# Mutating a minibinder against an iron-molybdenum cofactor biosynthesis domain

The starting design was a helical minibinder of 93 residues, modelled against a dinitrogenase iron-molybdenum cofactor biosynthesis domain-containing protein from Eubacteriales. All structures and binding changes described here were computed, not observed in experiments.

Target sequence: MKFRIAMASSNGAEVDLHFGHANEFQIYEIDGEAHHFVESRYTRPCCQHQSHSASRFDKVIELLSDCEAIFVSQIGGGAADYLISKGIRVFEAPYRIDEVLQITLEQGLLDTRERP

Starting binder: QLKNISEEEAMKKFEEFVKKAIEEGKLEEELKIIEEEEDESEESEEALNEIKREFFKVMKEELGIIVMFEHEYKEYRREMFRKIKEALKKKRQ

Predicted structure:
Amino acid sequence: MKFRIAMASSNGAEVDLHFGHANEFQIYEIDGEAHHFVESRYTRPCCQHQSHSASRFDKVIELLSDCEAIFVSQIGGGAADYLISKGIRVFEAPYRIDEVLQITLEQGLLDTRERP
Amino acid sequence: QLKNISEEEAMKKFEEFVKKAIEEGKLEEELKIIEEEEDESEESEEALNEIKREFFKVMKEELGIIVMFEHEYKEYRREMFRKIKEALKKKRQ
């Protein structure tokens, strides 16, 4: 099954960005047991804008609308709840991208056929 | 070799990590904030994040374990707060 995931990363090697400060995401496409890097996507960090509503996360959600899951180094409870309410799977995984990909795929962590 | 563990096992390891930190007098500022403030306060959330950062580091560096949390995020954070407070209460007996 083919799908996309996003890694909050400033350097393309590590999941090193907090969701609230993330301005760069590395997109990977998963195709069964295979994966490949697709592109980097850029945005302004949601916490630099002076919006006080959940809508501050909507730009990131739109940017990543083709992704099934987001991997970040940290995320606040409010942001996580909002993303989950929009059907986005959220992982805290502050490690190297290759380690995260390897473990995620080997252990079937994204192996779900339907979303709640 | 790095490996992951189930979320249930990770939560058990987190509980053990917290108990050990309390016994060794580590993370005292963070633990005090969580004990004294409301779980959903900004201060408590930040304190929990510091505790989690140390937990992820210790698990990887000492045991070679990659801990990745995906779940109903609110449930795991509330469970973590609960386990911390239970550990602090037991220490004060």

An extended binder loop lay along a target strand, with backbone hydrogen bonds from Phe69 to target Glu92 and from Val67 to target Tyr95. Between them, binder Met68 rested on a hydrophobic patch that included target Ala93 and Ile103. The binder's third helix covered target Pro94 and Tyr95, and its N-terminal loop touched target Glu99 and Ile103. Salt bridges joined binder Lys52, Lys60, Glu70 and Lys74 to target Glu92, Glu99, Arg89 and Asp81, respectively.

Each candidate was made from, and compared with, the parent sequence, meaning the best design up to that point.

## p.Glu45Leu and p.Ile66Val

This candidate ranked lower than the starting design. In the third helix, Leu45 lost the glutamate's faint contact with target Gly77. The smaller Val66 still lay against target Tyr95 and also reached Ile103. These modest differences did not explain the decline.

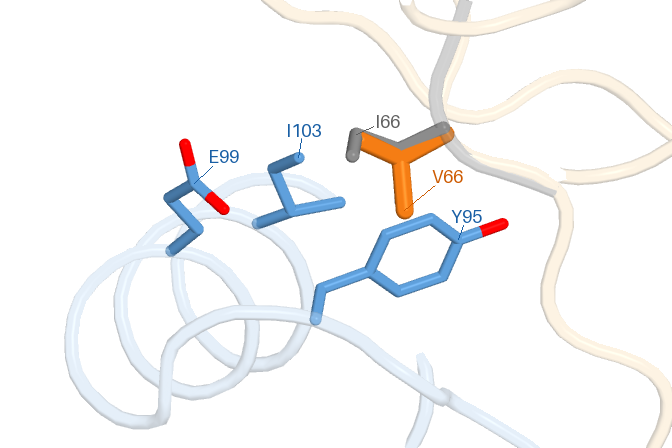
The p.Ile66Val site beside target Tyr95, Glu99 and Ile103, with the old side chain gray, the new one orange and target residues blue. Throughout, dashed lines are the polar contacts of just the one model drawn; some don't hold up in repeat predictions, and the text doesn't count them.

## p.Val67Phe

Predicted affinity rose with p.Val67Phe, which was carried forward. The loop's hydrogen bond to target Tyr95 persisted, as a backbone bond can when a side chain changes. The gains lay elsewhere: binder Asn4 formed hydrogen bonds to target Glu106 and Gln107, and the Ile5 backbone bonded to Gln107. The benefit may therefore have been indirect.

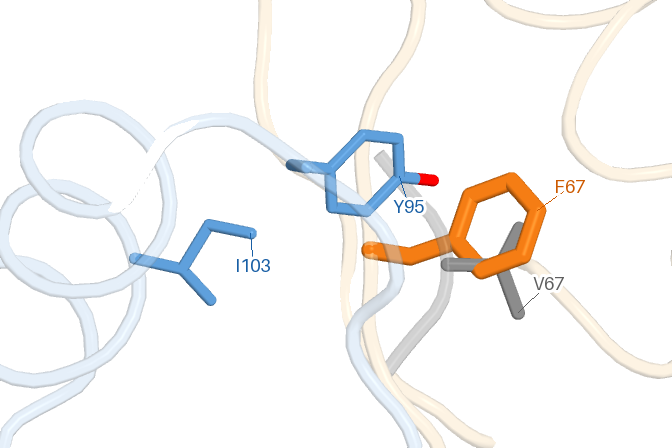
The p.Val67Phe site with target Tyr95 and Ile103.

## p.Phe67Ile and p.Lys74Arg

Together these mutations reduced predicted binding. Ile67 kept the backbone bond to target Tyr95. In the fourth helix, where Lys74 no longer had a stable partner, arginine met target Gly77 and formed a salt bridge with Asp81. However, the newly gained N-terminal hydrogen bonds disappeared, perhaps outweighing that bridge.

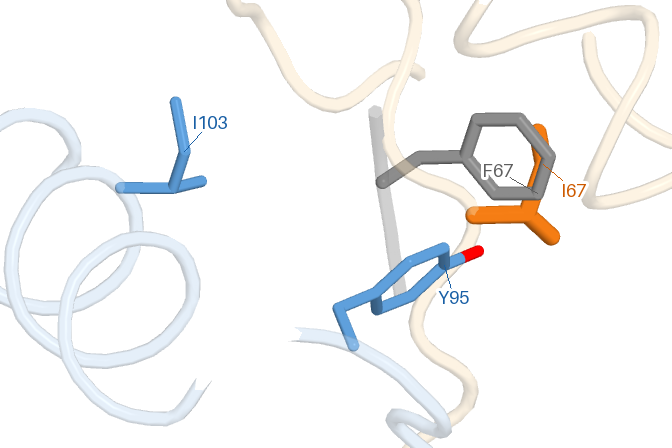
The p.Phe67Ile site next to target Tyr95 and Ile103.

## p.Asn4Ser and p.Phe56Ile

Predicted binding was essentially unchanged by this pair, and the parent sequence stayed. Serine, also small and polar, reproduced the asparagine's hydrogen bonds to target Glu106 and Gln107. Ile56 covered target Pro94 and Tyr95 as phenylalanine had, suggesting that this contact did not require an aromatic ring.

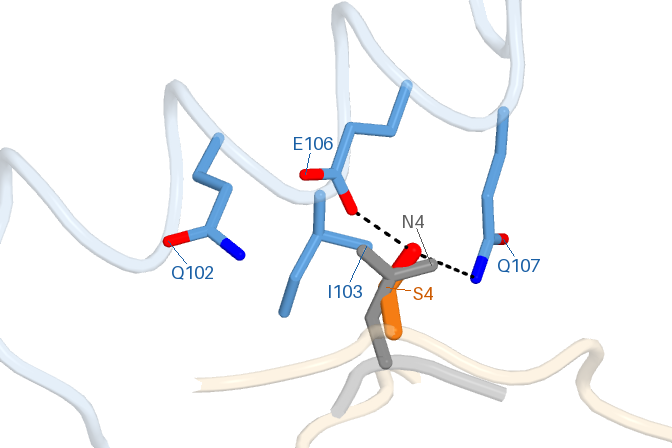
The p.Asn4Ser site among target Gln102, Ile103, Glu106 and Gln107.

## p.Ile5Val and p.Ile65Ala

Shortening both isoleucines was predicted to destabilize the complex. Val5 lost the backbone bond to target Gln107, and Ala65 lost a marginal contact with target Tyr95. Binder Asn4 also released target Glu106. A looser N-terminal loop was a plausible cause, though neither mutation was tested alone.

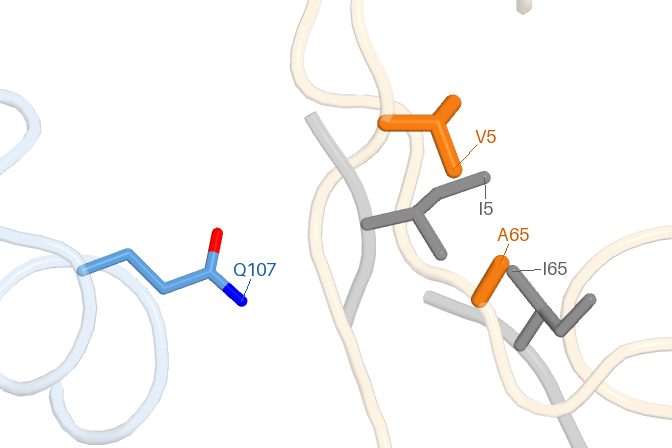
The p.Ile5Val and p.Ile65Ala mutations, with target Gln107.

## p.Met68Ile

The p.Met68Ile candidate ranked lower. The branched side chain stayed on the hydrophobic patch, exchanging target Phe71 for Val100 and Leu109. Elsewhere, hydrogen bonds from binder Asn4, Ile5 and Tyr76 were lost. Isoleucine suited the local chemistry, so the cost may have come from adjustments around it.

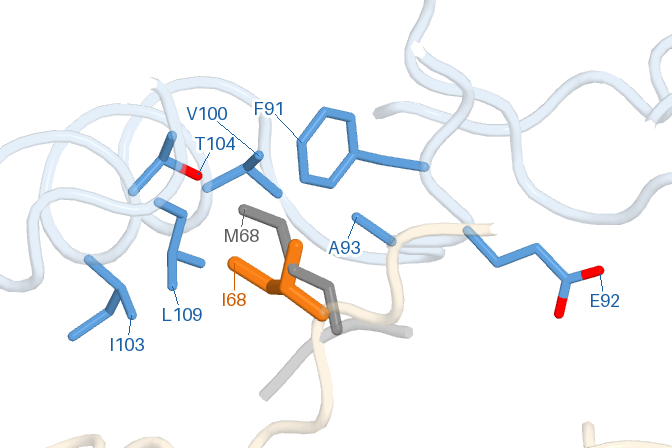
The p.Met68Ile site with target Phe91, Ala93, Val100, Ile103 and Leu109.

## p.Leu2Asn, p.Ile66Pro, p.Phe67Leu and p.Glu70Ile

Predicted affinity fell sharply for this combination. Pro66 and Leu67 preserved their predecessors' contacts, but Asn2 left target Glu99, and uncharged Ile70 could not maintain the salt bridge to target Arg89. Binder Asn4 also lost its hydrogen bonds. The damage could not be assigned to any one mutation.

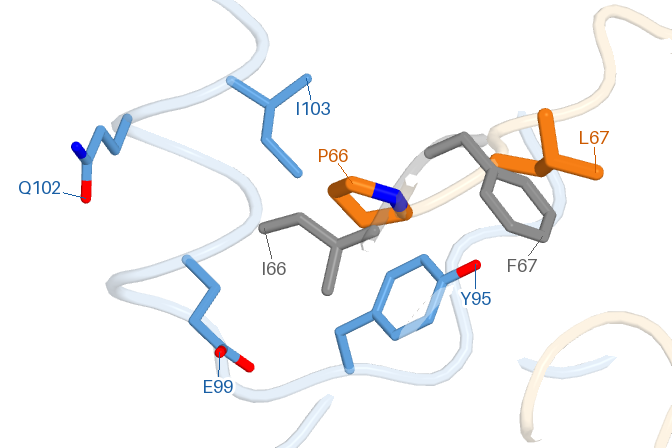
The p.Ile66Pro and p.Phe67Leu sites near target Tyr95, Glu99, Gln102 and Ile103.

## p.Lys74Arg

Alone, p.Lys74Arg gave a lower predicted affinity. Neither lysine nor arginine held a consistent target contact here, while binder Asn4 and Ile5 again lost their hydrogen bonds. Nothing at the mutated site accounted for that distant change.

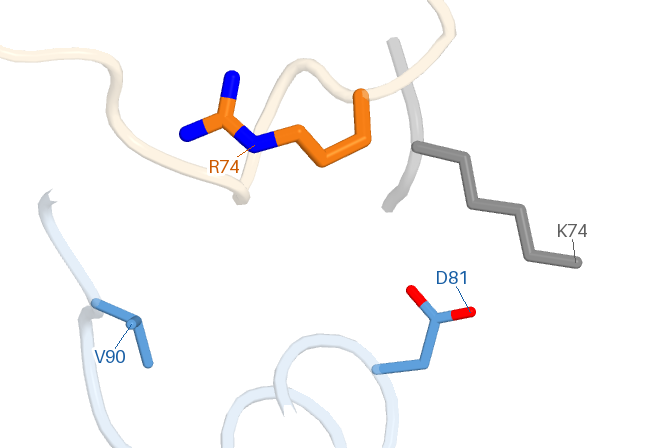
The p.Lys74Arg site with target Asp81 and Val90.

## p.Tyr73Asn

Predicted binding was greatly reduced by p.Tyr73Asn. The loop tyrosine had made no lasting target contact, and asparagine only grazed target Asp81. Binder Asn4 lost its contact with target Ile103 and its hydrogen bonds. The local contacts left so large an effect unexplained.

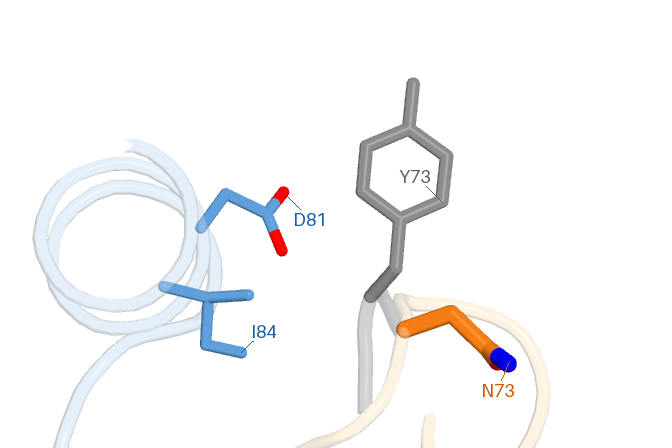
The p.Tyr73Asn site beside target Asp81 and Ile84.

## p.Asn49Asp and p.Lys52His

This candidate ranked far below the parent sequence. Asp49 bonded through its backbone to target Gln74, where asparagine had packed. Histidine, shorter than lysine and mostly neutral, turned the salt bridge with target Glu92 into a hydrogen bond. Both mutations made the third helix less positive near that acid, a likely disadvantage, and some N-terminal bonds were also lost.

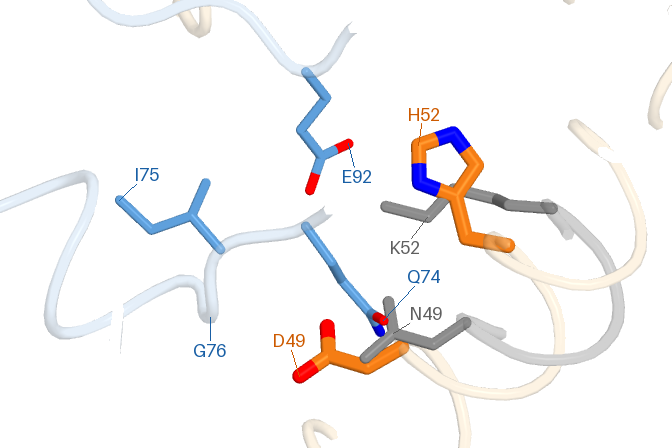
The p.Asn49Asp and p.Lys52His sites with target Gln74, Ile75, Gly76 and Glu92.

## p.Asn4Arg and p.Phe69Trp

These mutations were predicted to destabilize the complex markedly. Arg4 only brushed target Ile103, Gln107 and Leu109, without the asparagine's hydrogen bonds. Trp69 retained backbone pairing with target Glu92, but binder Tyr76 lost its bond to that residue. Either larger side chain could have disturbed the fit.

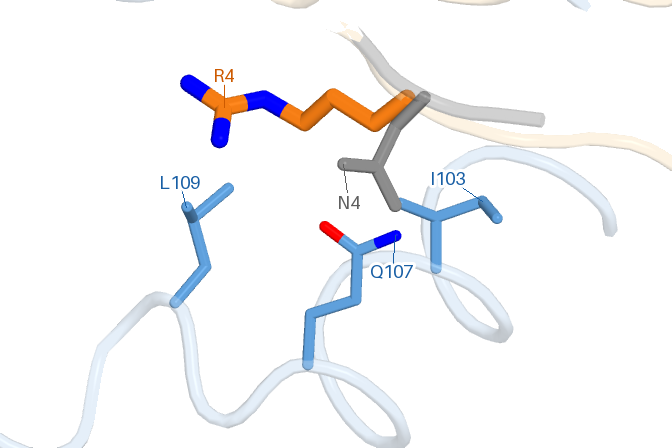
The p.Asn4Arg site near target Ile103, Gln107 and Leu109, with the old binder superimposed on the new pose.

## p.Asn4Arg, p.Phe56Arg, p.Ile66Ala and p.Glu72Pro

This candidate ranked higher and became the parent sequence. Arg4 now lay against target Ile103 and Leu109, with a backbone bond to Gln107. Arg56 kept the contacts with target Pro94 and Tyr95 and added a salt bridge to Glu92, a natural use of a long side chain with a charged tip.

Ala66 retained target Tyr95 but gave up Ile103, and binder Leu2 now touched both. Pro72, like the glutamate, scarcely reached target Ile84. The new bridge was an attractive explanation, but no candidate isolated it.

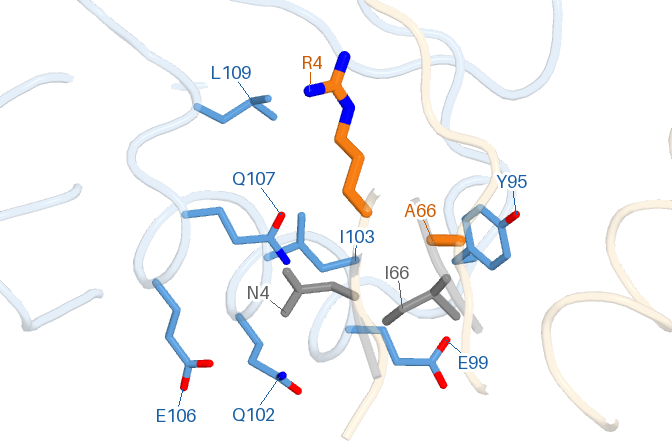
The p.Asn4Arg and p.Ile66Ala sites with target Tyr95, Ile103, Gln107 and Leu109.

## p.Phe67Ile and p.Lys74Arg

On the new parent sequence, this pair improved predicted binding and was kept. Ile67 preserved the backbone bond to target Tyr95. Arg74 turned a faint contact with target Asp81 into a salt bridge, and binder Tyr73 gained a hydrogen bond to target Glu92. The earlier attempt had also formed the bridge, but this time no N-terminal bonds were lost, which may explain the reversal.

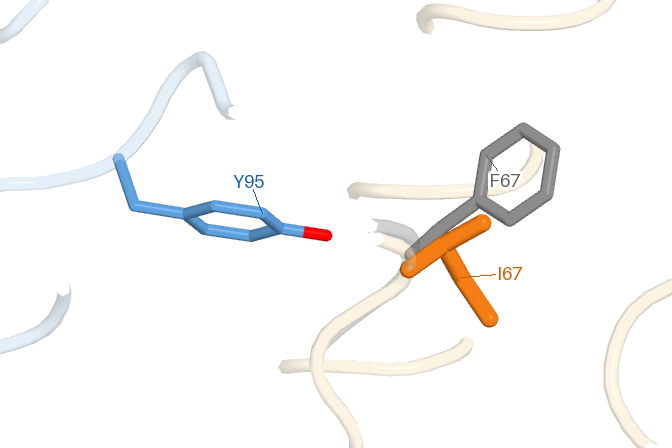
The p.Phe67Ile site beside target Tyr95.

## p.Arg56Lys and p.Phe69Leu

Predicted affinity was lower with these substitutions. Lys56 maintained the salt bridge to target Glu92 but no longer reached Tyr95. Leu69 lost the backbone pairing with Glu92 and only skimmed the target strand. Since phenylalanine and tryptophan had both supported that pairing, an aromatic side chain may have helped position the loop.

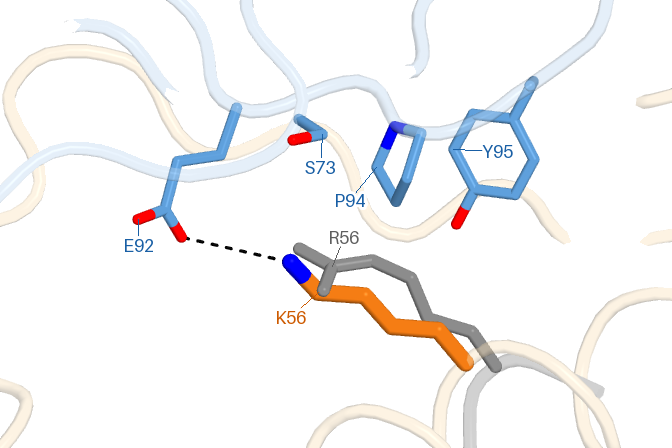
The p.Arg56Lys site with target Ser73, Glu92, Pro94 and Tyr95.

## p.Met68Ile and p.Tyr73Asn

Combined, these mutations were predicted to stabilize the complex, and both were carried forward. Ile68 exchanged target Phe71 for Phe91 while retaining Ala93, Tyr95 and Ile103. Asn73 left target Glu92, hydrogen-bonded to Asp81 and rested on Ile84. Binder Pro72 settled against target Ile75 and Glu92.

Each mutation had ranked lower alone in an earlier parent sequence. Their combination, or intervening changes such as the rigid neighbouring proline, may have allowed a different loop fit.

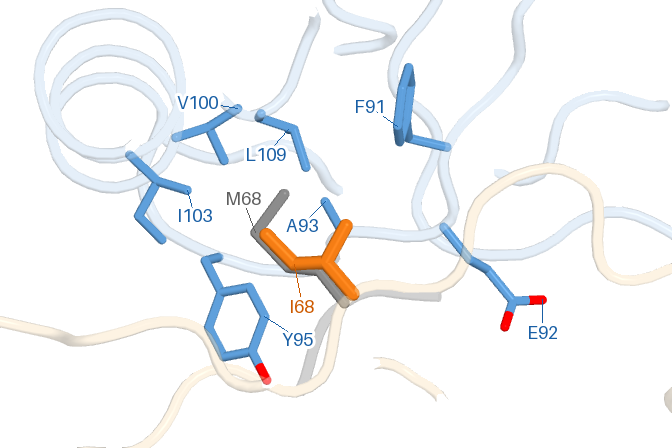
The p.Met68Ile site among target Phe91, Ala93, Tyr95 and Ile103.

## p.Leu2His and p.Arg56Tyr

A large fall in predicted affinity followed these mutations. His2 kept a backbone bond to target Gln107 but moved from Tyr95 and Glu99 to Ile103. Neutral Tyr56 offered target Glu92 a hydrogen bond in place of a salt bridge, and it too lost Tyr95. Uncovering that ring while removing a charge pair probably contributed.

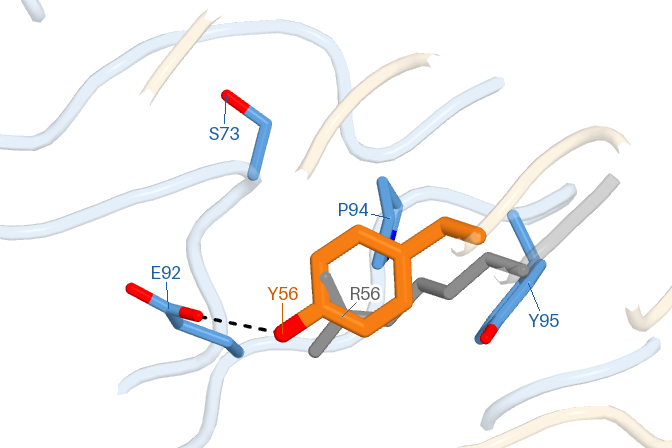
The p.Arg56Tyr site with target Ser73, Glu92, Pro94 and Tyr95.

## p.Glu8Asp

With p.Glu8Asp, predicted binding stayed about the same, and the mutation was not kept. The first-helix glutamate had only grazed target Glu114, and the shorter aspartate made no persistent contact, consistent with a peripheral position.

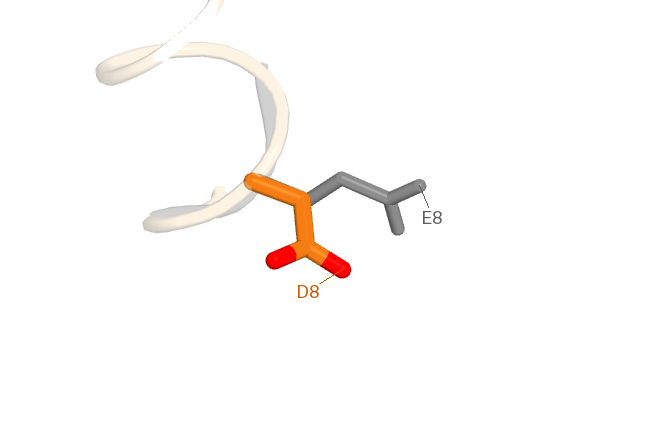
The p.Glu8Asp site, with no target residue close enough to be drawn.

## p.Glu7Lys

The p.Glu7Lys candidate ranked level with the parent sequence, which was retained. Glu7 had formed a salt bridge with target Arg115 and a backbone bond to Glu114, but sat near the latter's like charge. Lysine instead bonded to the Arg115 backbone. Lost attraction and relieved repulsion may have cancelled.

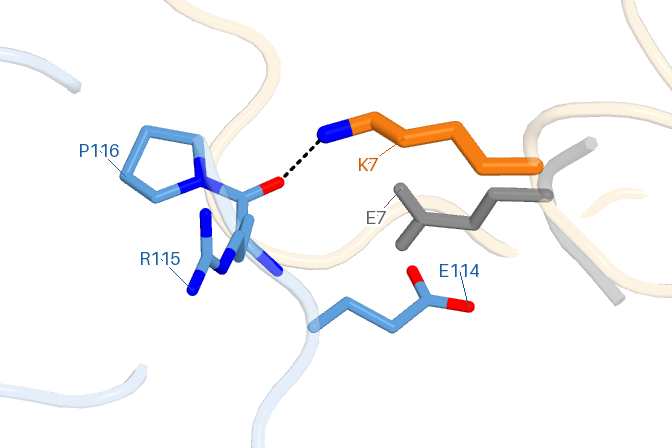
The p.Glu7Lys site beside target Glu114, Arg115 and Pro116.

## The final design

The best design emerged from the candidate that combined p.Met68Ile and p.Tyr73Asn. It also carried p.Asn4Arg, p.Phe56Arg, p.Ile66Ala, p.Val67Ile, p.Glu72Pro and p.Lys74Arg. It ranked far higher than the starting design, and its interface was predicted with confidence.

Final binder: QLKRISEEEAMKKFEEFVKKAIEEGKLEEELKIIEEEEDESEESEEALNEIKREFRKVMKEELGIAIIFEHPNREYRREMFRKIKEALKKKRQ

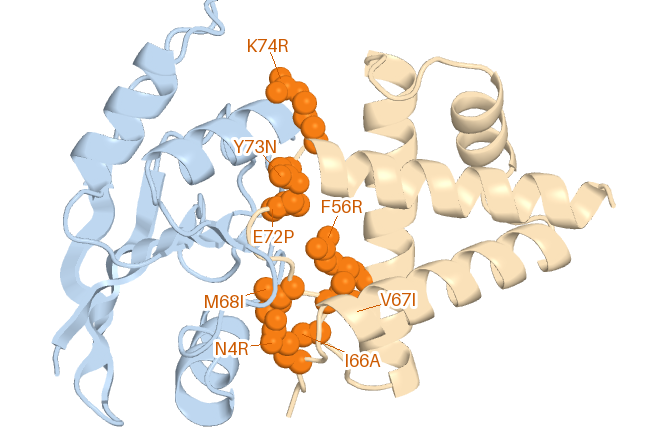
The final complex, with the target pale blue, the binder pale orange and side chains that differ from the start as orange spheres.

## What the predictions favored

The predictions favored a loop whose backbone bonded to target Tyr95, Glu92 and Val90 through binder positions 67, 69 and 71. Position 68 supplied a hydrophobic side chain to the patch around target Phe91, Ala93 and Ile103. Position 69 did best as phenylalanine, while position 66 could be as small as alanine.

Around this core, they favored complementary charges: binder Lys52 and Arg56 at target Glu92, Lys60 at Glu99, Arg74 at Asp81, and Glu70 at Arg89. Binder Leu2 and Arg56 also covered target Tyr95, and polar Asn73, following Pro72, reached target Asp81. The N-terminal loop did best held against target Ile103 and Gln107, whereas the mutations tried at positions 7 and 8 mattered little.

The combinations to avoid were those that removed the charge at binder positions 52, 56 or 70, replaced Leu2 or Phe69, or detached the N-terminal loop. Most of this evidence came from grouped mutations, and several outcomes reversed in a new background, so each preference depended on the surrounding sequence.